# Minibinder mutations against 5-carboxymethyl-2-hydroxymuconate Delta-isomerase

The target is bacterial 5-carboxymethyl-2-hydroxymuconate Delta-isomerase.

Target sequence: MPHLILECSDNVASAVDFNPLFKTLHQLLADKLPTQITSCKSRIAVYDKYFIGNDFDNGSFVHLTIKILPGRTNELKSKLAQQILDILSAIICRCNFSKTAMSVEILDLSSQYFKK

Starting binder sequence: GHHHESALERAEDLLEAVYSLIRRRNPGSPADEALLDAAFEHFLDMLREARPGDEQMPAAYRRSFERLRREHQ

The predicted pose of the binder on its target:
Amino acid sequence: MPHLILECSDNVASAVDFNPLFKTLHQLLADKLPTQITSCKSRIAVYDKYFIGNDFDNGSFVHLTIKILPGRTNELKSKLAQQILDILSAIICRCNFSKTAMSVEILDLSSQYFKK
Amino acid sequence: GHHHESALERAEDLLEAVYSLIRRRNPGSPADEALLDAAFEHFLDMLREARPGDEQMPAAYRRSFERLRREHQ
Repeated sequence: MPHLILECSDNVASAVDFNPLFKTLHQLLADKLPTQITSCKSRIAVYDKYFIGNDFDNGSFVHLTIKILPGRTNELKSKLAQQILDILSAIICRCNFSKTAMSVEILDLSSQYFKK
Repeated sequence: GHHHESALERAEDLLEAVYSLIRRRNPGSPADEALLDAAFEHFLDMLREARPGDEQMPAAYRRSFERLRREHQ
């Protein structure tokens, strides 16, 4: 039931392989929530049209949204989001995108969430 | 309520992820090894920022990291 939605500019997507990140994050979520690793689903949305700030530097961005079942504390979610942001920063900075706008948020899924 | 972690707490949490990666990655996967390297180097960057000029502690962590990495191949 954790859904990971990574949105990024196409310059990042062409330079970074995100599959190792998703594998790592699925395991982290399984350990920390906890949850079943088989319930985690990740995808990338790549944008070839975007505008960031005043657009002086042909900017880049990565935004990761993680949706989980409700019931975890804000303290747990905040600590986990920061840990995930630091892991994300590590991979992005290694690919010469250290100035990329990066963000992570954890949201509760609706009480009307159903899956098969 | 929103709480911001100290730089030291963030570094400790990243190191936890590094140790988890050492145990659980596929050593035959270049992509898994690259993430492990990136996470560890980012941890060292955090450590150097917190303790400018201290080369002993980063060097000690690197020796420990390389030992653990070899032990979990």

All structures and binding outcomes here are computed predictions, with no measurements behind them.

## p.Ala34Trp

Is predicted binding better or worse with p.Ala34Trp than with the starting design?

Better. Ala34, on the binder's second helix, has no consistent contact with the target, whereas tryptophan reaches the target's Ile91, Arg94 and Cys95. Its broad ring probably covers nonpolar surface that a methyl group leaves exposed. This mutant becomes the baseline.

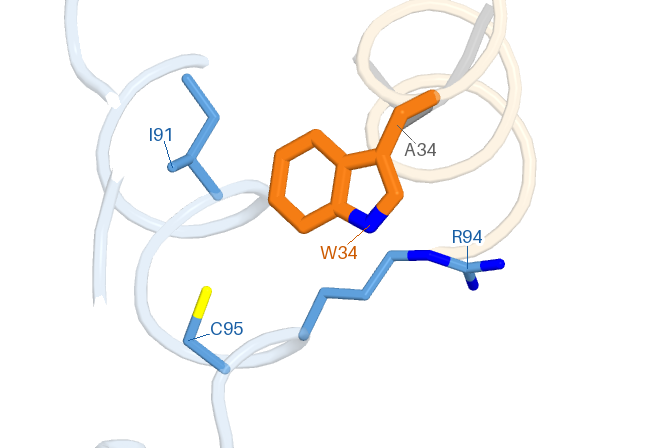
Binder p.Ala34Trp beside target Ile91, Arg94 and Cys95, with the old side chain gray, the new one orange and target residues blue. Each close-up shows one of several predicted models, with close polar atoms joined by dashes; the text counts only contacts that most of the models share.

## p.Leu14Ile

Does p.Leu14Ile push the modelled affinity up or down?

Down, by a large margin. Leu14, on the binder's first helix, rests against the target's Ile87, but the mutant cannot be placed reliably on the target. Isoleucine is similarly hydrophobic, so its branch near the backbone may be the difficulty. Leucine stays.

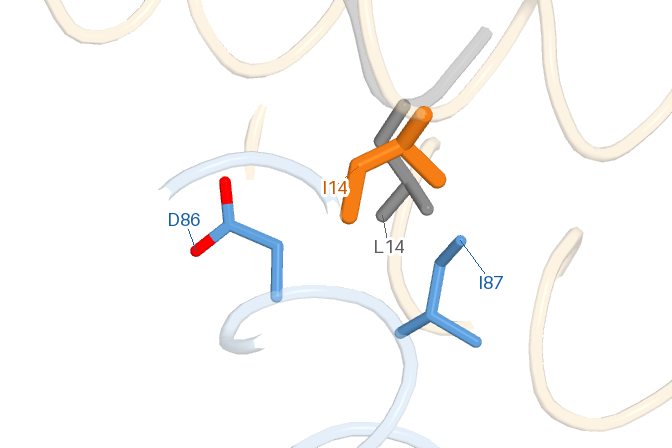
Binder p.Leu14Ile with target Asp86 and Ile87.

## p.Leu35Pro

What does p.Leu35Pro do to the binder's predicted affinity?

Nothing meaningful. Proline usually disturbs a helix, yet here in the second helix it touches the same target residues as leucine: Pro20, Thr24 and Ile91. Elsewhere, the target's Lys79 trades salt bridges with binder Glu5 and Asp13 for one with Glu16. Such shifts may balance out, and the baseline keeps Leu35.

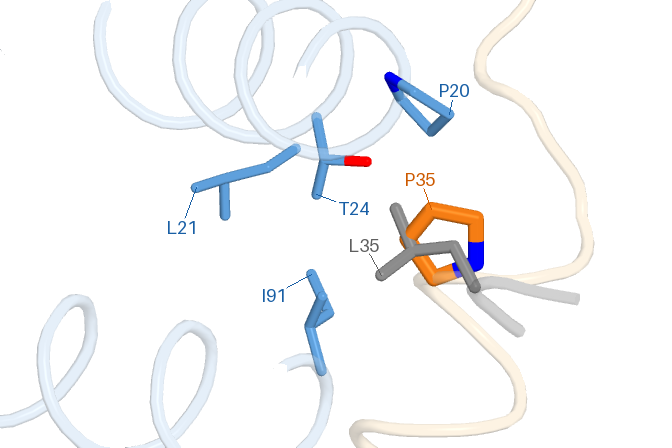
Binder p.Leu35Pro with target Pro20, Leu21, Thr24 and Ile91.

## p.Asp13Lys

How is the p.Asp13Lys mutant expected to bind compared with the baseline?

Far more weakly. Asp13, on the binder's first helix, forms a salt bridge with the target's Lys79 and lies against Gln83, with which it shares a backbone hydrogen bond. The mutant yields no trustworthy bound arrangement, plausibly because a positive charge now faces Lys79. Aspartate remains.

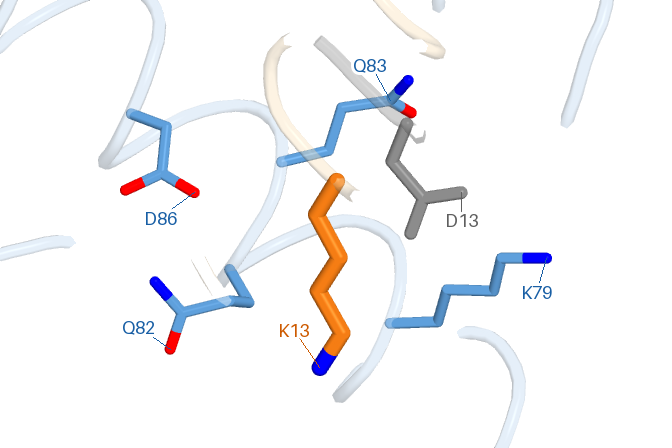
Binder p.Asp13Lys with target Lys79, Gln82, Gln83 and Asp86.

## p.Glu5His

Does p.Glu5His raise, lower or preserve computed binding?

It raises it. Glu5, in the loop before the binder's first helix, has a salt bridge to the target's Lys79. Histidine gives that up but hydrogen-bonds to the target's Ser78 and settles against Lys79 and Gln82. A fitted polar ring seems worth more here than an exposed charge pair. His5 joins Trp34 in the baseline.

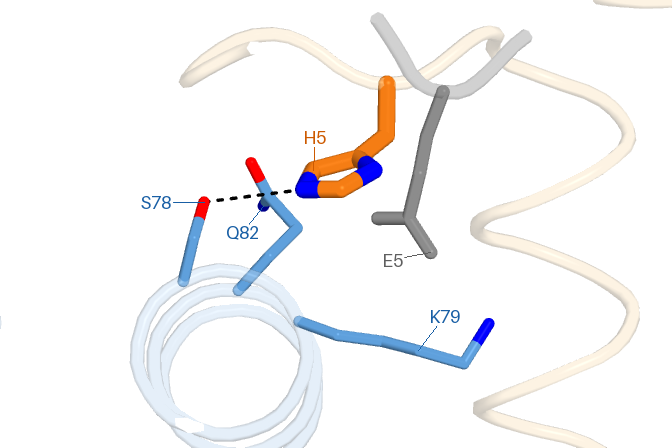
Binder p.Glu5His with target Ser78, Lys79 and Gln82.

## p.Ala31Ser

Is modelled binding better or worse with p.Ala31Ser?

Worse. Ala31, on the binder's second helix, sits against the target's Pro20, which serine only grazes. A hydroxyl is probably a poor partner for that nonpolar ring. The first helix also rearranges its contacts: despite some gains, binder Asp13 loses its bridge to target Lys79 and binder Leu14 leaves target Ile87. Alanine is kept.

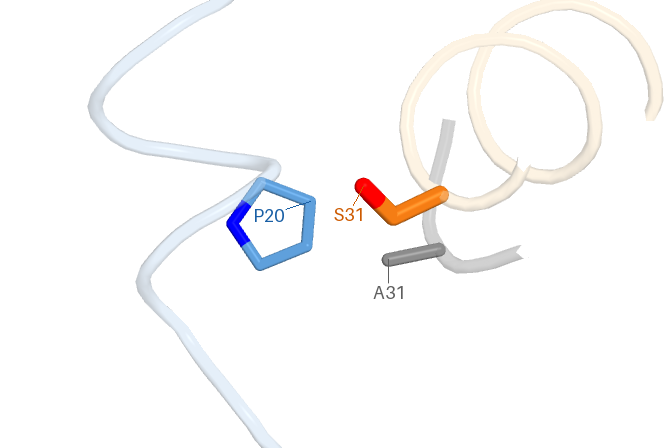
Binder p.Ala31Ser with target Pro20.

## p.Ala39Leu

Which way does p.Ala39Leu move the predicted affinity?

Up. Ala39, on the binder's second helix, only brushes the target's Ala90. The longer leucine reaches target Ile87, probably filling out the hydrophobic cluster that binder Leu14 and Ala17 form around it. Binder His3 also gains contact with target Glu75, while binder Leu21 leaves target Thr24. The baseline now carries His5, Trp34 and Leu39.

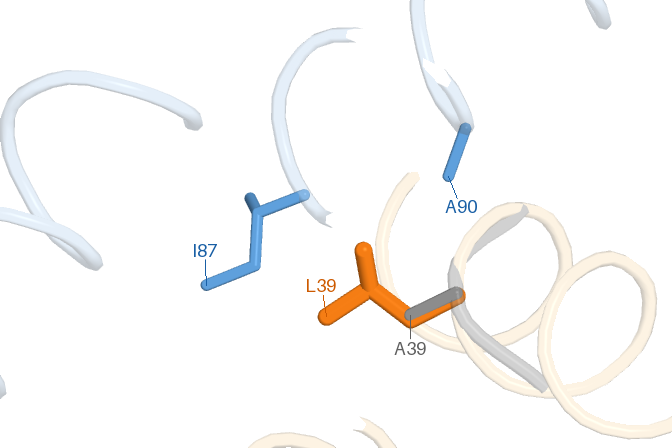
Binder p.Ala39Leu with target Ile87 and Ala90.

## p.Ala38Asn

What does p.Ala38Asn do to the computed affinity?

It lowers it. Both residues at this second-helix position touch the target's Arg94. In the mutant, Arg94 gains a contact with binder Glu41 and a salt bridge with binder Asp45, but parts from Trp34. Binder His3 also loses target Glu75. The larger, polar asparagine may steer the arginine away from a more useful contact with the tryptophan. Ala38 stays.

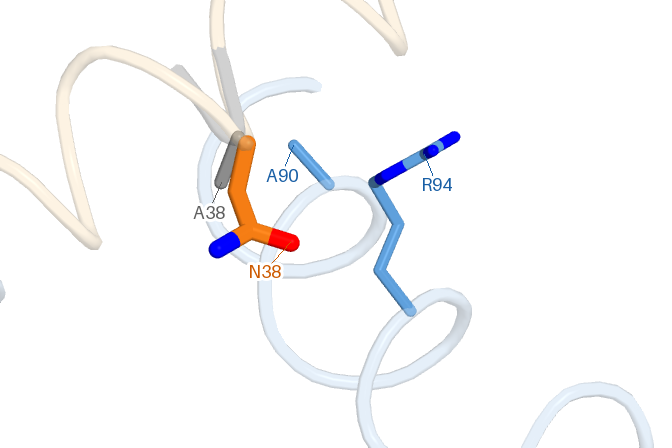
Binder p.Ala38Asn with target Ala90 and Arg94.

## p.Val18Ala

How does the p.Val18Ala mutant compare with the baseline in predicted binding?

It binds about as well. Neither valine nor alanine at this first-helix position makes lasting contact with the target, which probably explains the tolerance. A new hydrogen bond from binder His42 to target Ser89 brings no clear benefit, and Val18 is retained.

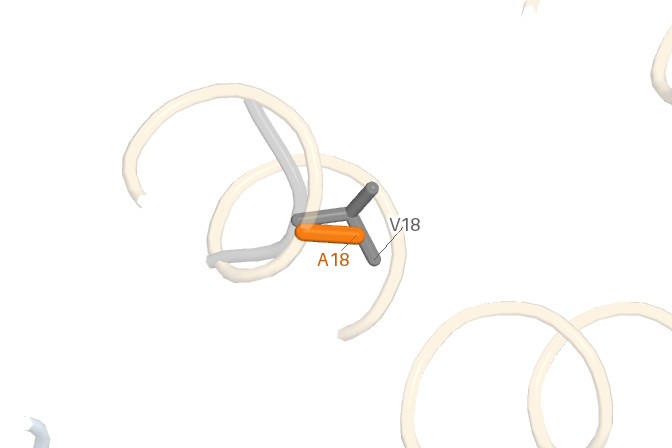
Binder p.Val18Ala, with no target residue near enough to draw.

## p.Leu14Ile with His5 and Leu39 present

Does p.Leu14Ile raise, lower or preserve modelled binding on this newer baseline?

It lowers it, though less severely than before. Isoleucine keeps leucine's contact with the target's Ile87 and also touches Asp86, so lost contacts do not explain the result. Its shape may fit less comfortably, or it may support the helix less well. Leu14 again stays.

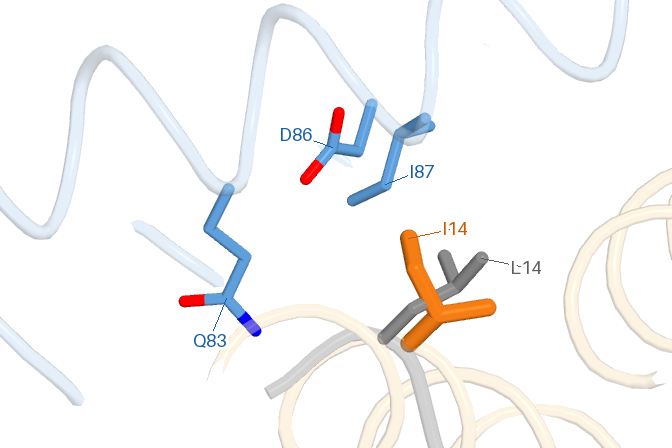
Binder p.Leu14Ile with target Gln83, Asp86 and Ile87.

## p.Ile22Leu

Is predicted binding better or worse with p.Ile22Leu?

Neither. This position on the binder's first helix has no regular target contact with either side chain. Swapping these similar hydrophobic residues appears to matter little away from the interface, and the baseline keeps Ile22.

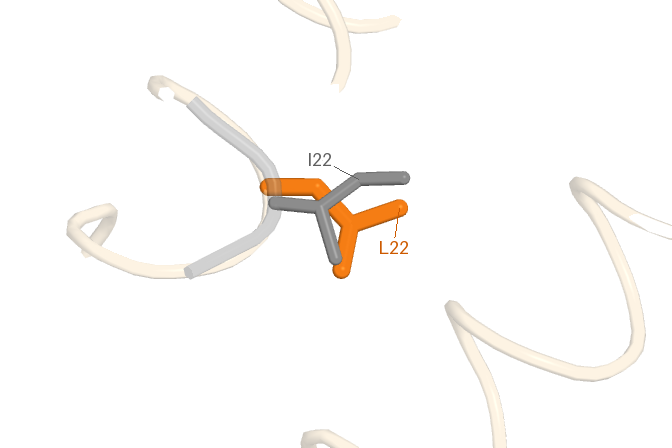
Binder p.Ile22Leu, with no target residue near enough to draw.

## p.Leu14Gly

Does p.Leu14Gly send the computed affinity up or down?

Sharply down. Glycine abandons leucine's contact with the target's Ile87 and may loosen the first helix. Binder Phe43 now meets target Asp86 and Ile87, but binder His5 loses target Gln82, Asp13 no longer lies against target Gln83, and Glu16 loses its salt bridge to target Lys32. Together with the isoleucine results, this suggests that both leucine's bulk and its shape matter. It is kept.

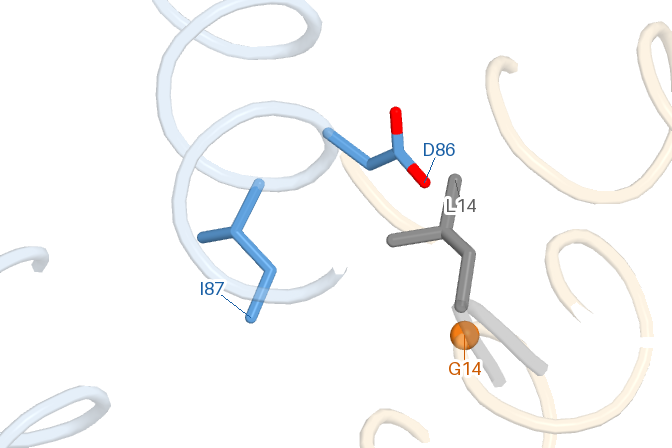
Binder p.Leu14Gly with target Asp86 and Ile87.

## p.His3Ser

What does p.His3Ser do to the expected affinity?

Very little. His3, in the binder's opening loop, touches the target's Glu75 and Ser78, while serine has no stable partner. These peripheral contacts apparently contribute little. The baseline is unchanged.

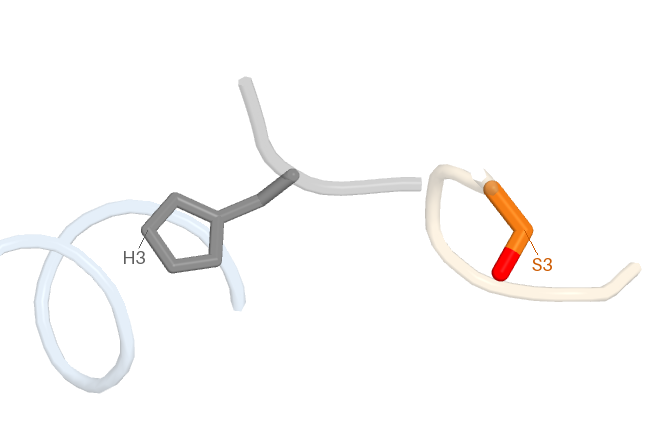
Binder p.His3Ser, with the old binder laid onto the new pose and no target residue near enough to draw.

## p.Arg10Leu

How is the p.Arg10Leu mutant predicted to bind relative to the baseline?

Much more weakly. Arg10, on the binder's first helix, lies along the target's Gln82 and forms a salt bridge with Asp86. Leucine does neither, and the binder shifts on the target. Binder Leu14 and Leu21 find new contacts, but His5 loses target Ser78 and Lys79, and His3 loses target Glu75. The long, charged arginine probably anchors this end of the binder, and it stays.

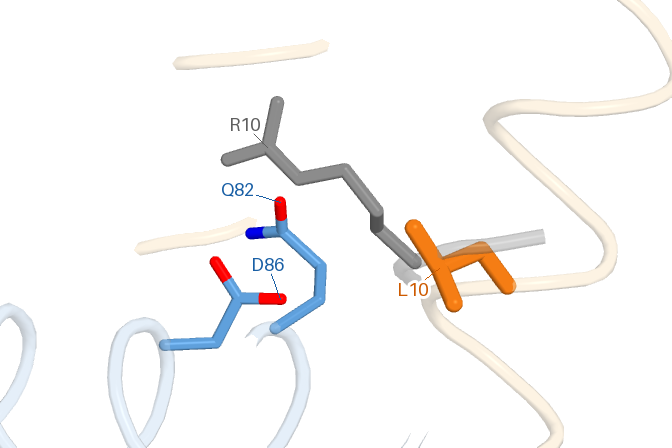
Binder p.Arg10Leu with target Gln82 and Asp86.

## p.Asp32Gln

Does p.Asp32Gln raise, lower or preserve predicted binding?

It preserves it. Asp32, on the binder's second helix, forms a salt bridge with the target's Lys23, which neutral glutamine scarcely reaches. The pair may be exposed enough that water largely offsets its value. With no gain from the mutation, Asp32 remains.

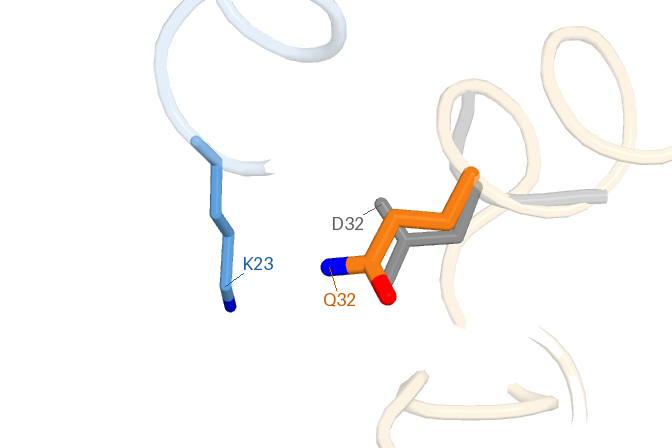
Binder p.Asp32Gln with target Lys23.

## p.Asp13Glu

Is computed binding better or worse with p.Asp13Glu?

Worse. Glutamate retains the salt bridge to the target's Lys79 and the interactions with Gln83, and it also lies against Lys79. The contacts therefore do not account for the decline, though the longer, more flexible side chain may cost more to hold in place. Asp13 is kept.

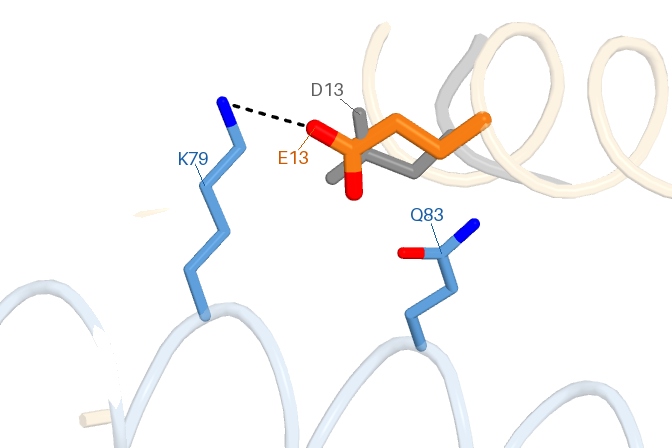
Binder p.Asp13Glu with target Lys79 and Gln83.

## The resulting design

The best design carries p.Glu5His/p.Ala34Trp/p.Ala39Leu. It is predicted to bind far better than the starting design, with a confidently modelled interface.

Final binder sequence: GHHHHSALERAEDLLEAVYSLIRRRNPGSPADEWLLDALFEHFLDMLREARPGDEQMPAAYRRSFERLRREHQ

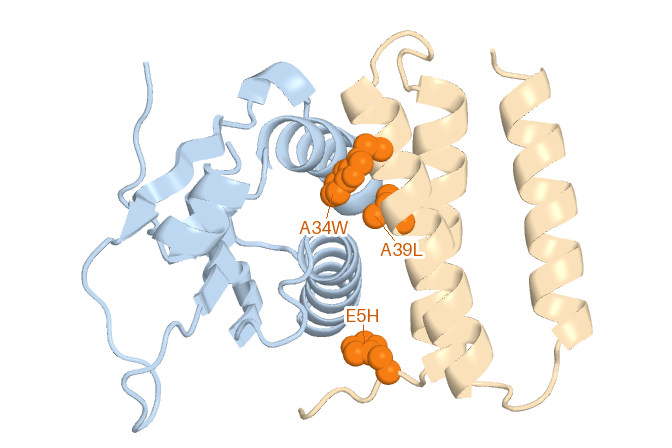
The whole final complex, with the target pale blue, the binder pale orange and side chains that differ from the start as orange spheres.

## What does this target want from a binder?

The predictions favor hydrophobic cover over the target's helical surface around Ile87 and Ile91. Binder Leu14 and Leu39 meet Ile87, and the large ring of Trp34 spans Ile91, Arg94 and Cys95. Small, nonpolar alanines suit binder positions 31 and 38, opposite target Pro20 and Arg94.

They also favor specific polar partners along that same target helix: binder Arg10 for Asp86, the short, acidic Asp13 for Lys79 and Gln83, and His5 for Ser78, Lys79 and Gln82. The binder's Glu16 and Arg24 make salt bridges to target Lys32 and Asp31, but their importance is untested. Binder positions 3, 18, 22, 32 and 35 tolerate the substitutions tried, without benefit.

The predictions argue against replacing Arg10 with leucine, reversing the charge of Asp13 or lengthening it, putting isoleucine or glycine in place of Leu14, and introducing the polar Ser31 or Asn38.